User: The target is isopropylmalate synthase from an unclassified Solibacillus, possibly just one domain of it.

Target sequence: MKGLHVMNKLEWFENFQSMDDRALQKFAKKEDLKFSIEEIQQLRLIFQNASLTWLFSGIPAAELKKAESLIGEKRLKKLRKIIGV

Starting minibinder, 85 residues: ESLTERRIDFIRELLRELDAEPAADLSDEKKAVLIRFLPFLINHISQTIAALEAAGGSGEIRRNIATLKILRERVIEHYIETVNN

The two are predicted to dock like this:
């Protein structure tokens, strides 16, 4: 599916915002990311003001540091690849 | 790579994907995502242009402004096509 990379990121971003906690946990597990429900809830709080600007400009450093403290560097790196920043 | 260069690369990659697939062939879900996203992107490109114009002066800045104006027109064209299909 060469040439759909940005469109997939946009759809991912929209789906992420619409999913409940269990659905997001299950979706992340399909991408080999394991999160507890508590981690999912805390990630939502860290990213609650996330906008499509983040696909364009990247995640702000403060939010990245909070996420790294919560889920560790390895999971954060993989999450960033999935979201596309 | 500067922030402006990363923004230009993102816009170029999106436009390659949109150029490769006519709006009439997009699923309703993809059209809905684009209809929400493309006005935001157009506005953000305009804000980036305004910031670069205020900074002024260098040949690199002028080239980036010219590039962003061209890319903005292409994004506007795709938005119109998506809304009309």

What is the site like?

Advisor: It is a helical surface, where the target's hydrophobic V6, M7, L10, F13, L52, L55 and F56 lie alongside acidic E11 and E14 and polar N15 and S18. The binder faces it with helices 1 and 2. All structures and binding outcomes here are computed, not measured.

User: Taking the start as the template, what does F40->K do?

Advisor: The modelled interface improves. On binder helix 2, phenylalanine rests against target L52 and T53, whereas lysine forms a salt bridge with target E14. Binder F37 gains contact with target E14 and L55, and binder L14 with target L10. Meanwhile, binder I11 and L41 leave target F56, and binder R7 loses its hydrogen bond to target S57. The charge pair and new packing seem to outweigh those losses. This mutant becomes the template.

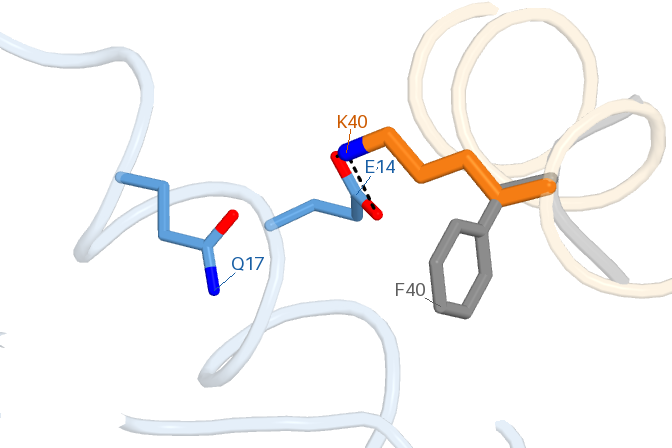
F40->K near target E14 and Q17, with the old binder laid onto the new pose, the old side chain gray, the new one orange and target residues blue. These views use one predicted model apiece and draw its polar contacts as dashes; the text counts only contacts that most of the models share.

User: What about A23->V?

Advisor: It is predicted to be harmless, but brings no gain, so the template stays. Neither residue at this binder loop position keeps a lasting contact with the target.

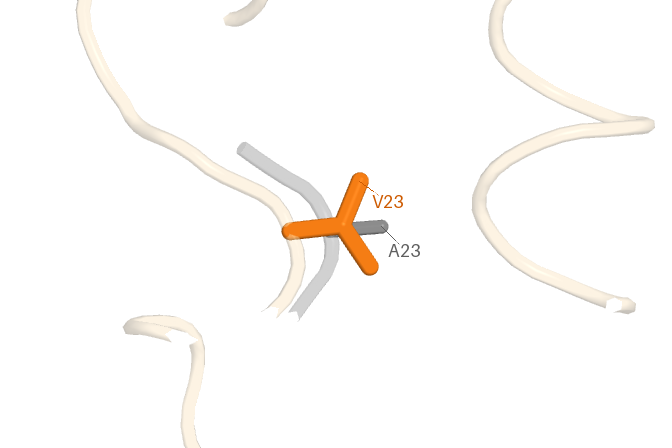
A23->V, with no target residue close enough to draw.

User: And E21->Q?

Advisor: The prediction is essentially unchanged, and so the template stands. This loop glutamate only grazes target L4, and glutamine only grazes target M1, so the charge probably matters little.

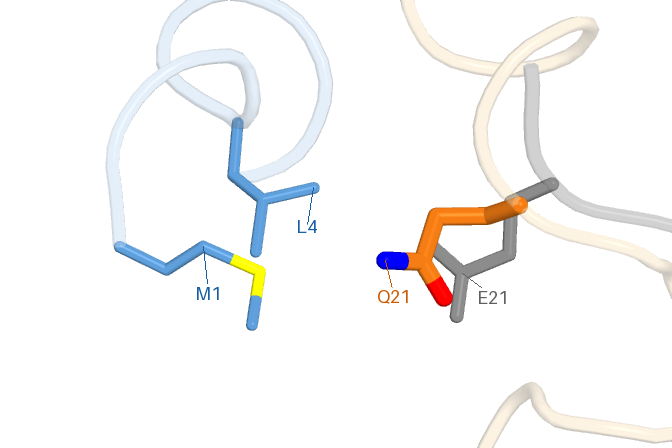
E21->Q beside target M1 and L4.

User: How does K30->V/L34->V fare?

Advisor: It comes out behind in the prediction and is dropped. On helix 2, binder K30 lies against target L4 and M7 and forms a salt bridge with target E11, while valine there merely brushes M7. Binder position 34 contacts target M7 with either residue. Losing lysine's reach and charge is a plausible cause, though the two changes are not separated.

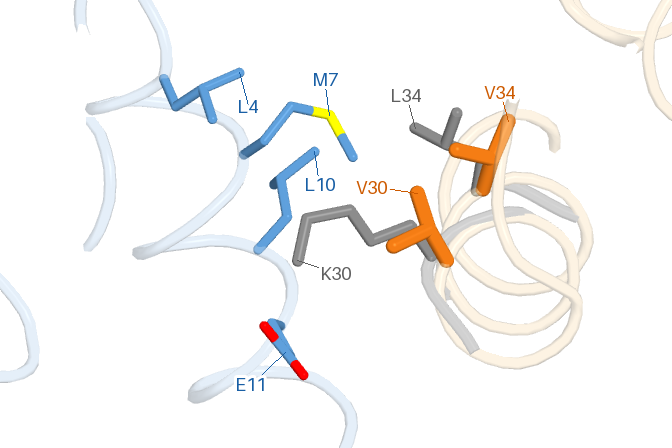
K30->V/L34->V with target L4, M7, L10 and E11.

User: What happens with R6->I/R36->T?

Advisor: The pair is computed to be unfavorable and is not kept. On helix 1, binder R6 skims target F56 and S57, and isoleucine settles more fully against F56. On helix 2, binder R36 has packing and a salt bridge with target E14, which threonine hardly reaches. The lost charge pair may cost more than the new packing returns, but neither change is seen alone.

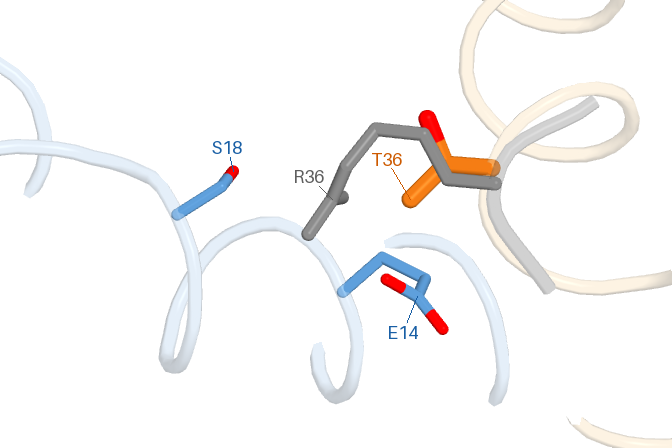
R36->T with target E14 and S18.

User: And L3->H/R6->T?

Advisor: This mutant comes out level in the prediction, leaving the template in place. Both positions are early in helix 1. Binder L3 lightly touches target T53, F56 and S57, and histidine retains only a faint contact with S57. Threonine sits against target F56, which binder R6 only skims. The effects may be small, or may cancel.

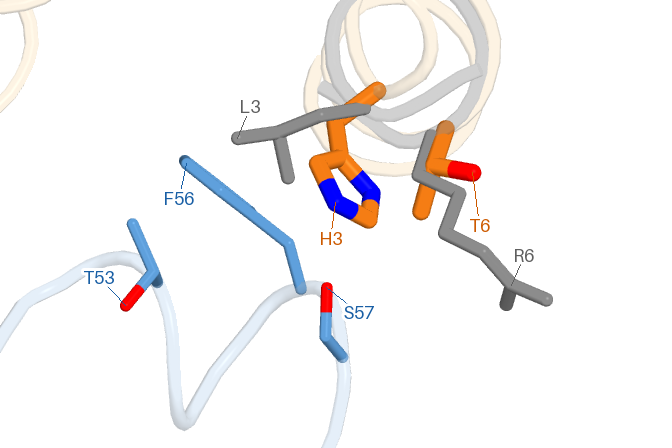
L3->H/R6->T near target T53, F56 and S57.

User: What does E13->S/E17->N do?

Advisor: It gives a better predicted binder. On helix 1, binder E13 rests on target V6, while serine only brushes target G3 and V6. Binder E17 contacts target L4, H5 and V6 and hydrogen-bonds to the backbone of H5, V6 and M7. Asparagine instead bonds to the backbone of target G3 and nestles against G3 and M7. Its amide can both donate and accept hydrogen bonds, which may suit this stretch, although the pair alone cannot assign credit.

Elsewhere, binder R36 gains packing with target S18, and binder K40 with target E14. Binder E29 is no longer near the like-charged target E11, while binder L14 loses contact with target L10, and binder K30 with target M7. Both changes join the template.

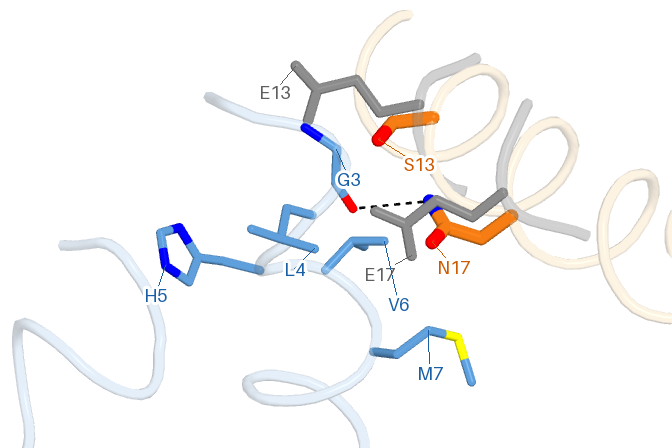
E13->S/E17->N with target G3, L4, H5, V6 and M7.

User: How about V33->A?

Advisor: The modelled interface deteriorates, so valine stays. From helix 2, it fits against target L10, E11 and E14, whereas alanine scarcely reaches L10 and E14. Binder K40 also loses its packing with target E14. A lone methyl group is probably too small for this space.

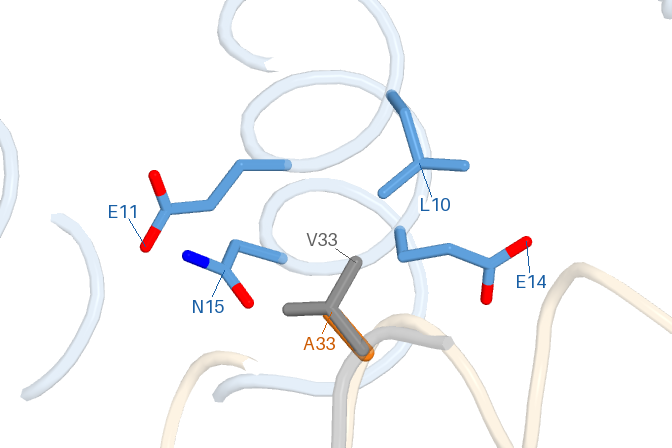
V33->A among target L10, E11, E14 and N15.

User: What about F37->Y?

Advisor: It is predicted to be very harmful and is rejected. Binder F37, on helix 2, sits among target L10, F13, E14, L52 and L55. With tyrosine, the binder cannot be placed reliably, so there are no new contacts to interpret. A likely reason is that this largely hydrophobic pocket offers the added hydroxyl neither room nor a good hydrogen-bond partner.

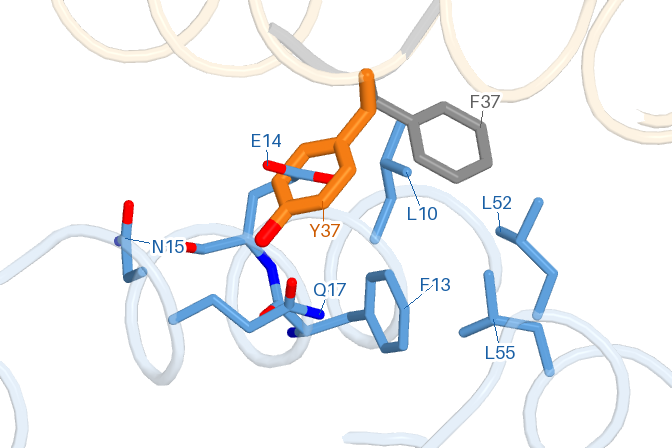
F37->Y laid onto the earlier design's pose, with target L10, F13, E14, N15, Q17, L52 and L55.

User: And F10->M?

Advisor: This is a far poorer predicted binder, and the template keeps phenylalanine. The helix 1 ring lies against target L55 and F56, and the methionine mutant has no dependable bound arrangement. Methionine is also hydrophobic, which suggests that the ring's broad, rigid shape matters.

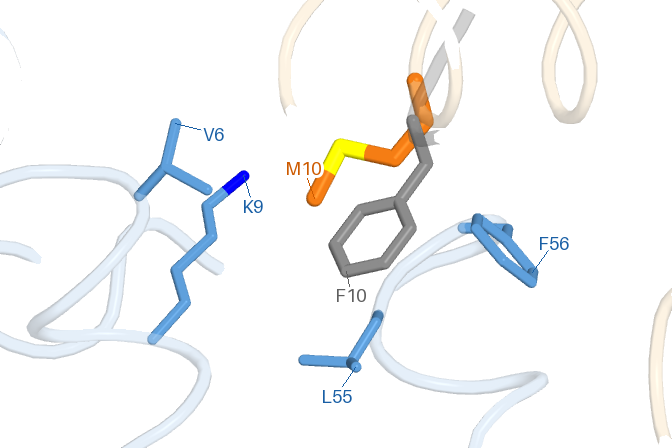
F10->M with target V6, K9, L55 and F56.

User: What does R7->F do?

Advisor: It comes out ahead in the prediction and enters the template. Both side chains contact target F56 from helix 1. Binder R6 loses a hydrogen bond to target S57, and binder K40 loses packing with target E14, so the contacts alone do not explain the gain. An aromatic ring may simply be a better neighbor for target F56 than a flexible, charged arginine.

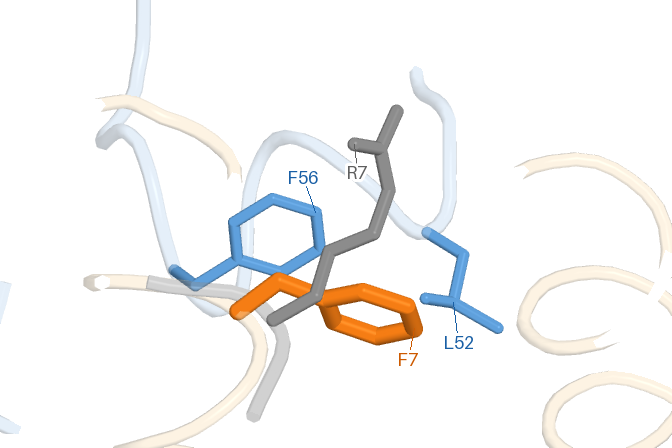
R7->F beside target L52 and F56.

User: How does F37->I compare?

Advisor: It is computed to be unfavorable and is set aside. Isoleucine keeps contact with target L10 and F13 but gives up target E14, L52 and L55, while binder L3 picks up target T53. The shorter, branched side chain apparently cannot span the pocket as phenylalanine does.

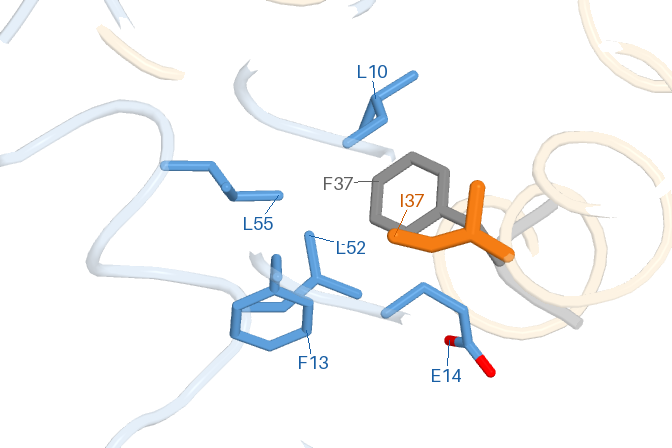
F37->I among target L10, F13, E14, L52 and L55.

User: And R6->K?

Advisor: The change is predicted to be neutral and is not adopted. Arginine grazes target F56 and S57, and lysine grazes only F56, as fits a conservative swap at the edge of the interface.

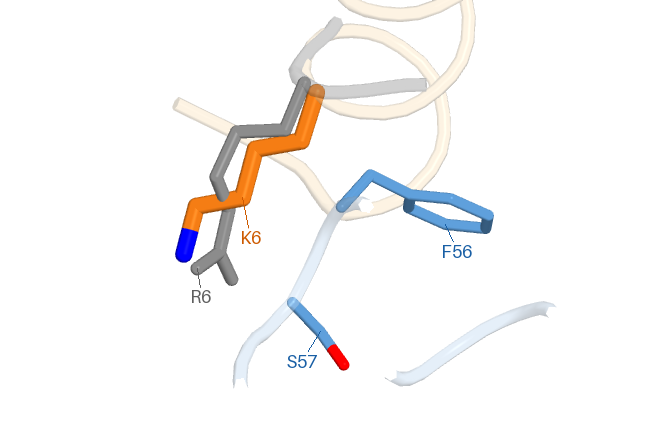
R6->K near target F56 and S57.

User: What happens with L14->P?

Advisor: The modelled interface deteriorates sharply, so leucine remains. Binder L14 rests on target V6 and L10, and proline yields no trustworthy complex. Proline lacks the backbone hydrogen that a helix needs for its internal bonding, so it probably distorts helix 1 as well as removing hydrophobic surface.

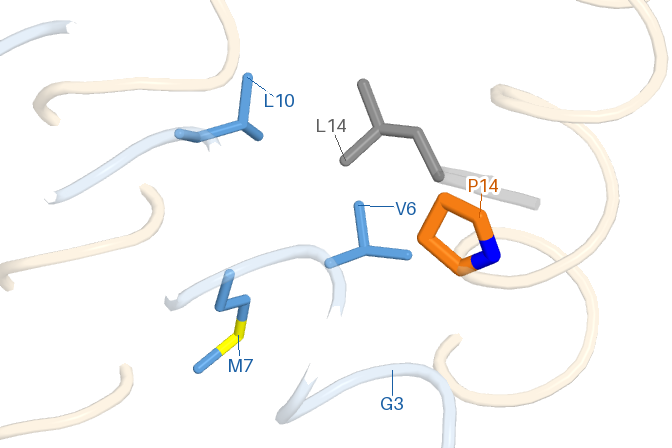
L14->P with target G3, V6, M7 and L10.

User: What does F37->Y do now that the template carries F7?

Advisor: Again it falls far behind in the prediction and is rejected. Phenylalanine's contacts with target L10, F13, E14, L52 and L55 give way to an uncertain placement of the binder. The same result on two templates strengthens the inference that the hydroxyl does not fit.

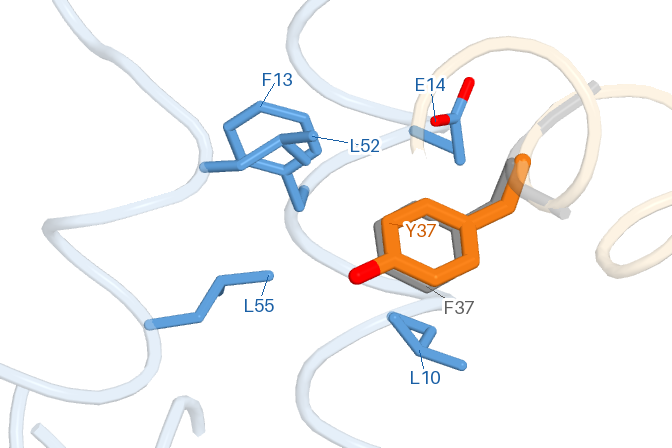
F37->Y with target L10, F13, E14, L52 and L55.

User: What about going back with S13->E?

Advisor: The modelled interface holds about even, and the template keeps serine. Serine lightly touches target K2, G3 and V6. Glutamate restores packing against V6, while binder N17 loses contact with target M7. Since the reversal matters so little, E17->N probably accounts for the earlier pair's gain.

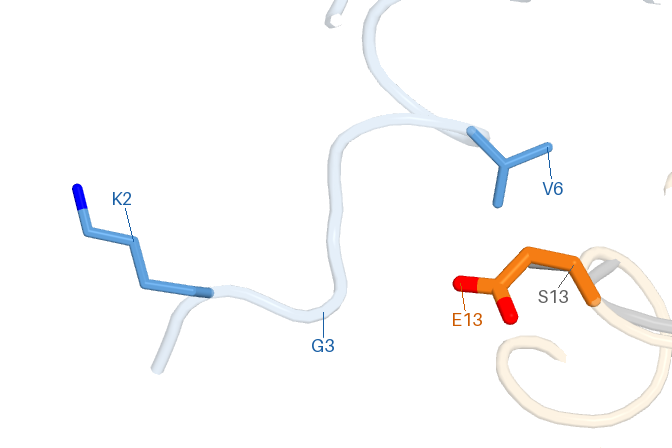
S13->E near target K2, G3 and V6.

User: And R12->Q?

Advisor: It is predicted to be harmless, with no advantage to carry forward. Although this position is on binder helix 1, neither side chain engages the target consistently.

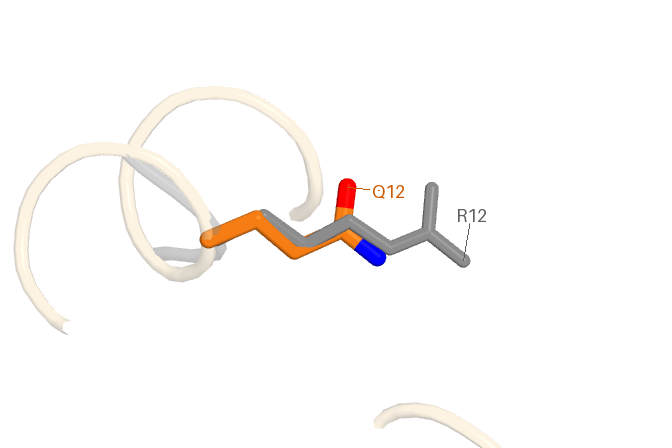
R12->Q, with no target residue near enough to show.

User: How does L41->E fare?

Advisor: It is computed to be strongly unfavorable and is discarded. Binder L41, on helix 2, only brushes target L52, yet the glutamate mutant finds no reliable placement. So light a contact does not explain the loss. Glutamate might put a charge beside hydrophobic target surface, or disturb the binder's own packing.

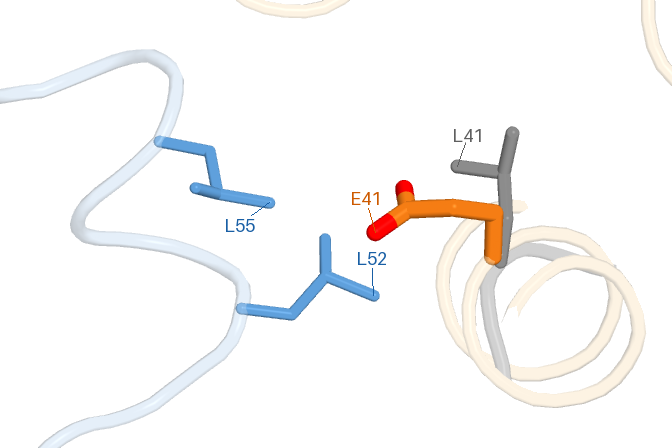
L41->E laid onto the earlier design's pose, with target L52 and L55.

User: What about R6->K/R36->Y?

Advisor: The mutant is a much poorer predicted binder, so the template stands. Binder R6 only skims target F56 and S57, but binder R36 forms a salt bridge with target E14, hydrogen-bonds to target N15 and leans on target S18. With both changed, no convincing complex emerges. Because R6->K alone is neutral on this template, R36->Y is the likely cause, perhaps because a rigid, uncharged ring cannot reproduce arginine's polar network.

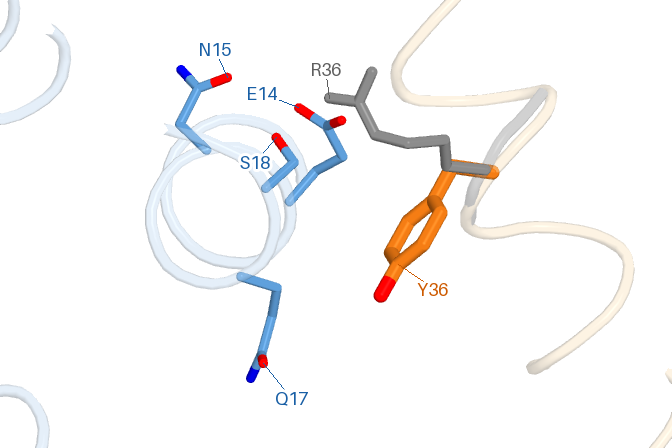
R36->Y with target E14, N15, Q17 and S18.

User: Which design ranks best overall?

Advisor: The one carrying R7->F/E13->S/E17->N/F40->K. It is a far better predicted binder than the start, and its interface is modelled with confidence.

Its sequence: ESLTERFIDFIRSLLRNLDAEPAADLSDEKKAVLIRFLPKLINHISQTIAALEAAGGSGEIRRNIATLKILRERVIEHYIETVNN

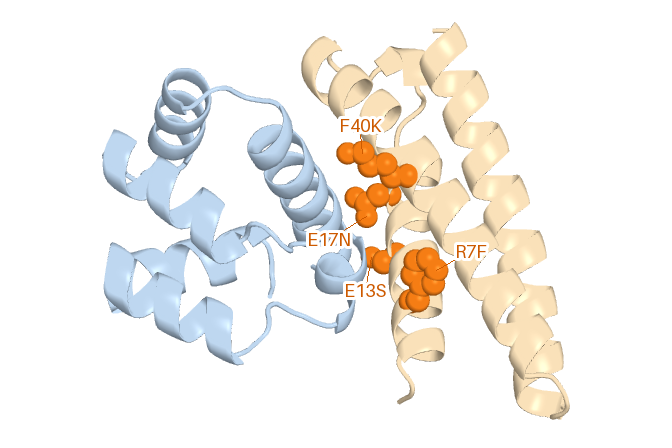
The whole final complex, with the target pale blue, the binder pale orange and side chains that differ from the start as orange spheres.

User: What does this target want from a binder?

Advisor: The predictions favor a closely fitted hydrophobic center with polar partners around it. On binder helix 1, that means phenylalanine at 7 against target F56, phenylalanine at 10 against target L55 and F56, and leucine at 14 against target V6 and L10. Asparagine at 17, bonded to the target's G3 backbone, also appears preferred.

On binder helix 2, they favor phenylalanine at 37 spanning the pocket lined by target L10, F13, L52 and L55, with valine at 33 filling the space beside it. Arginine at 36 and lysine at 40 supply positive charge for target E14. Binder positions 6, 12, 13, 21 and 23 tolerate the single changes tried.

In the binder, the predictions weigh most heavily against tyrosine at 37, methionine at 10, proline at 14, glutamate at 41 and, by inference, tyrosine at 36. They also disfavor smaller side chains at 33 or 37, and the pairs K30->V/L34->V and R6->I/R36->T.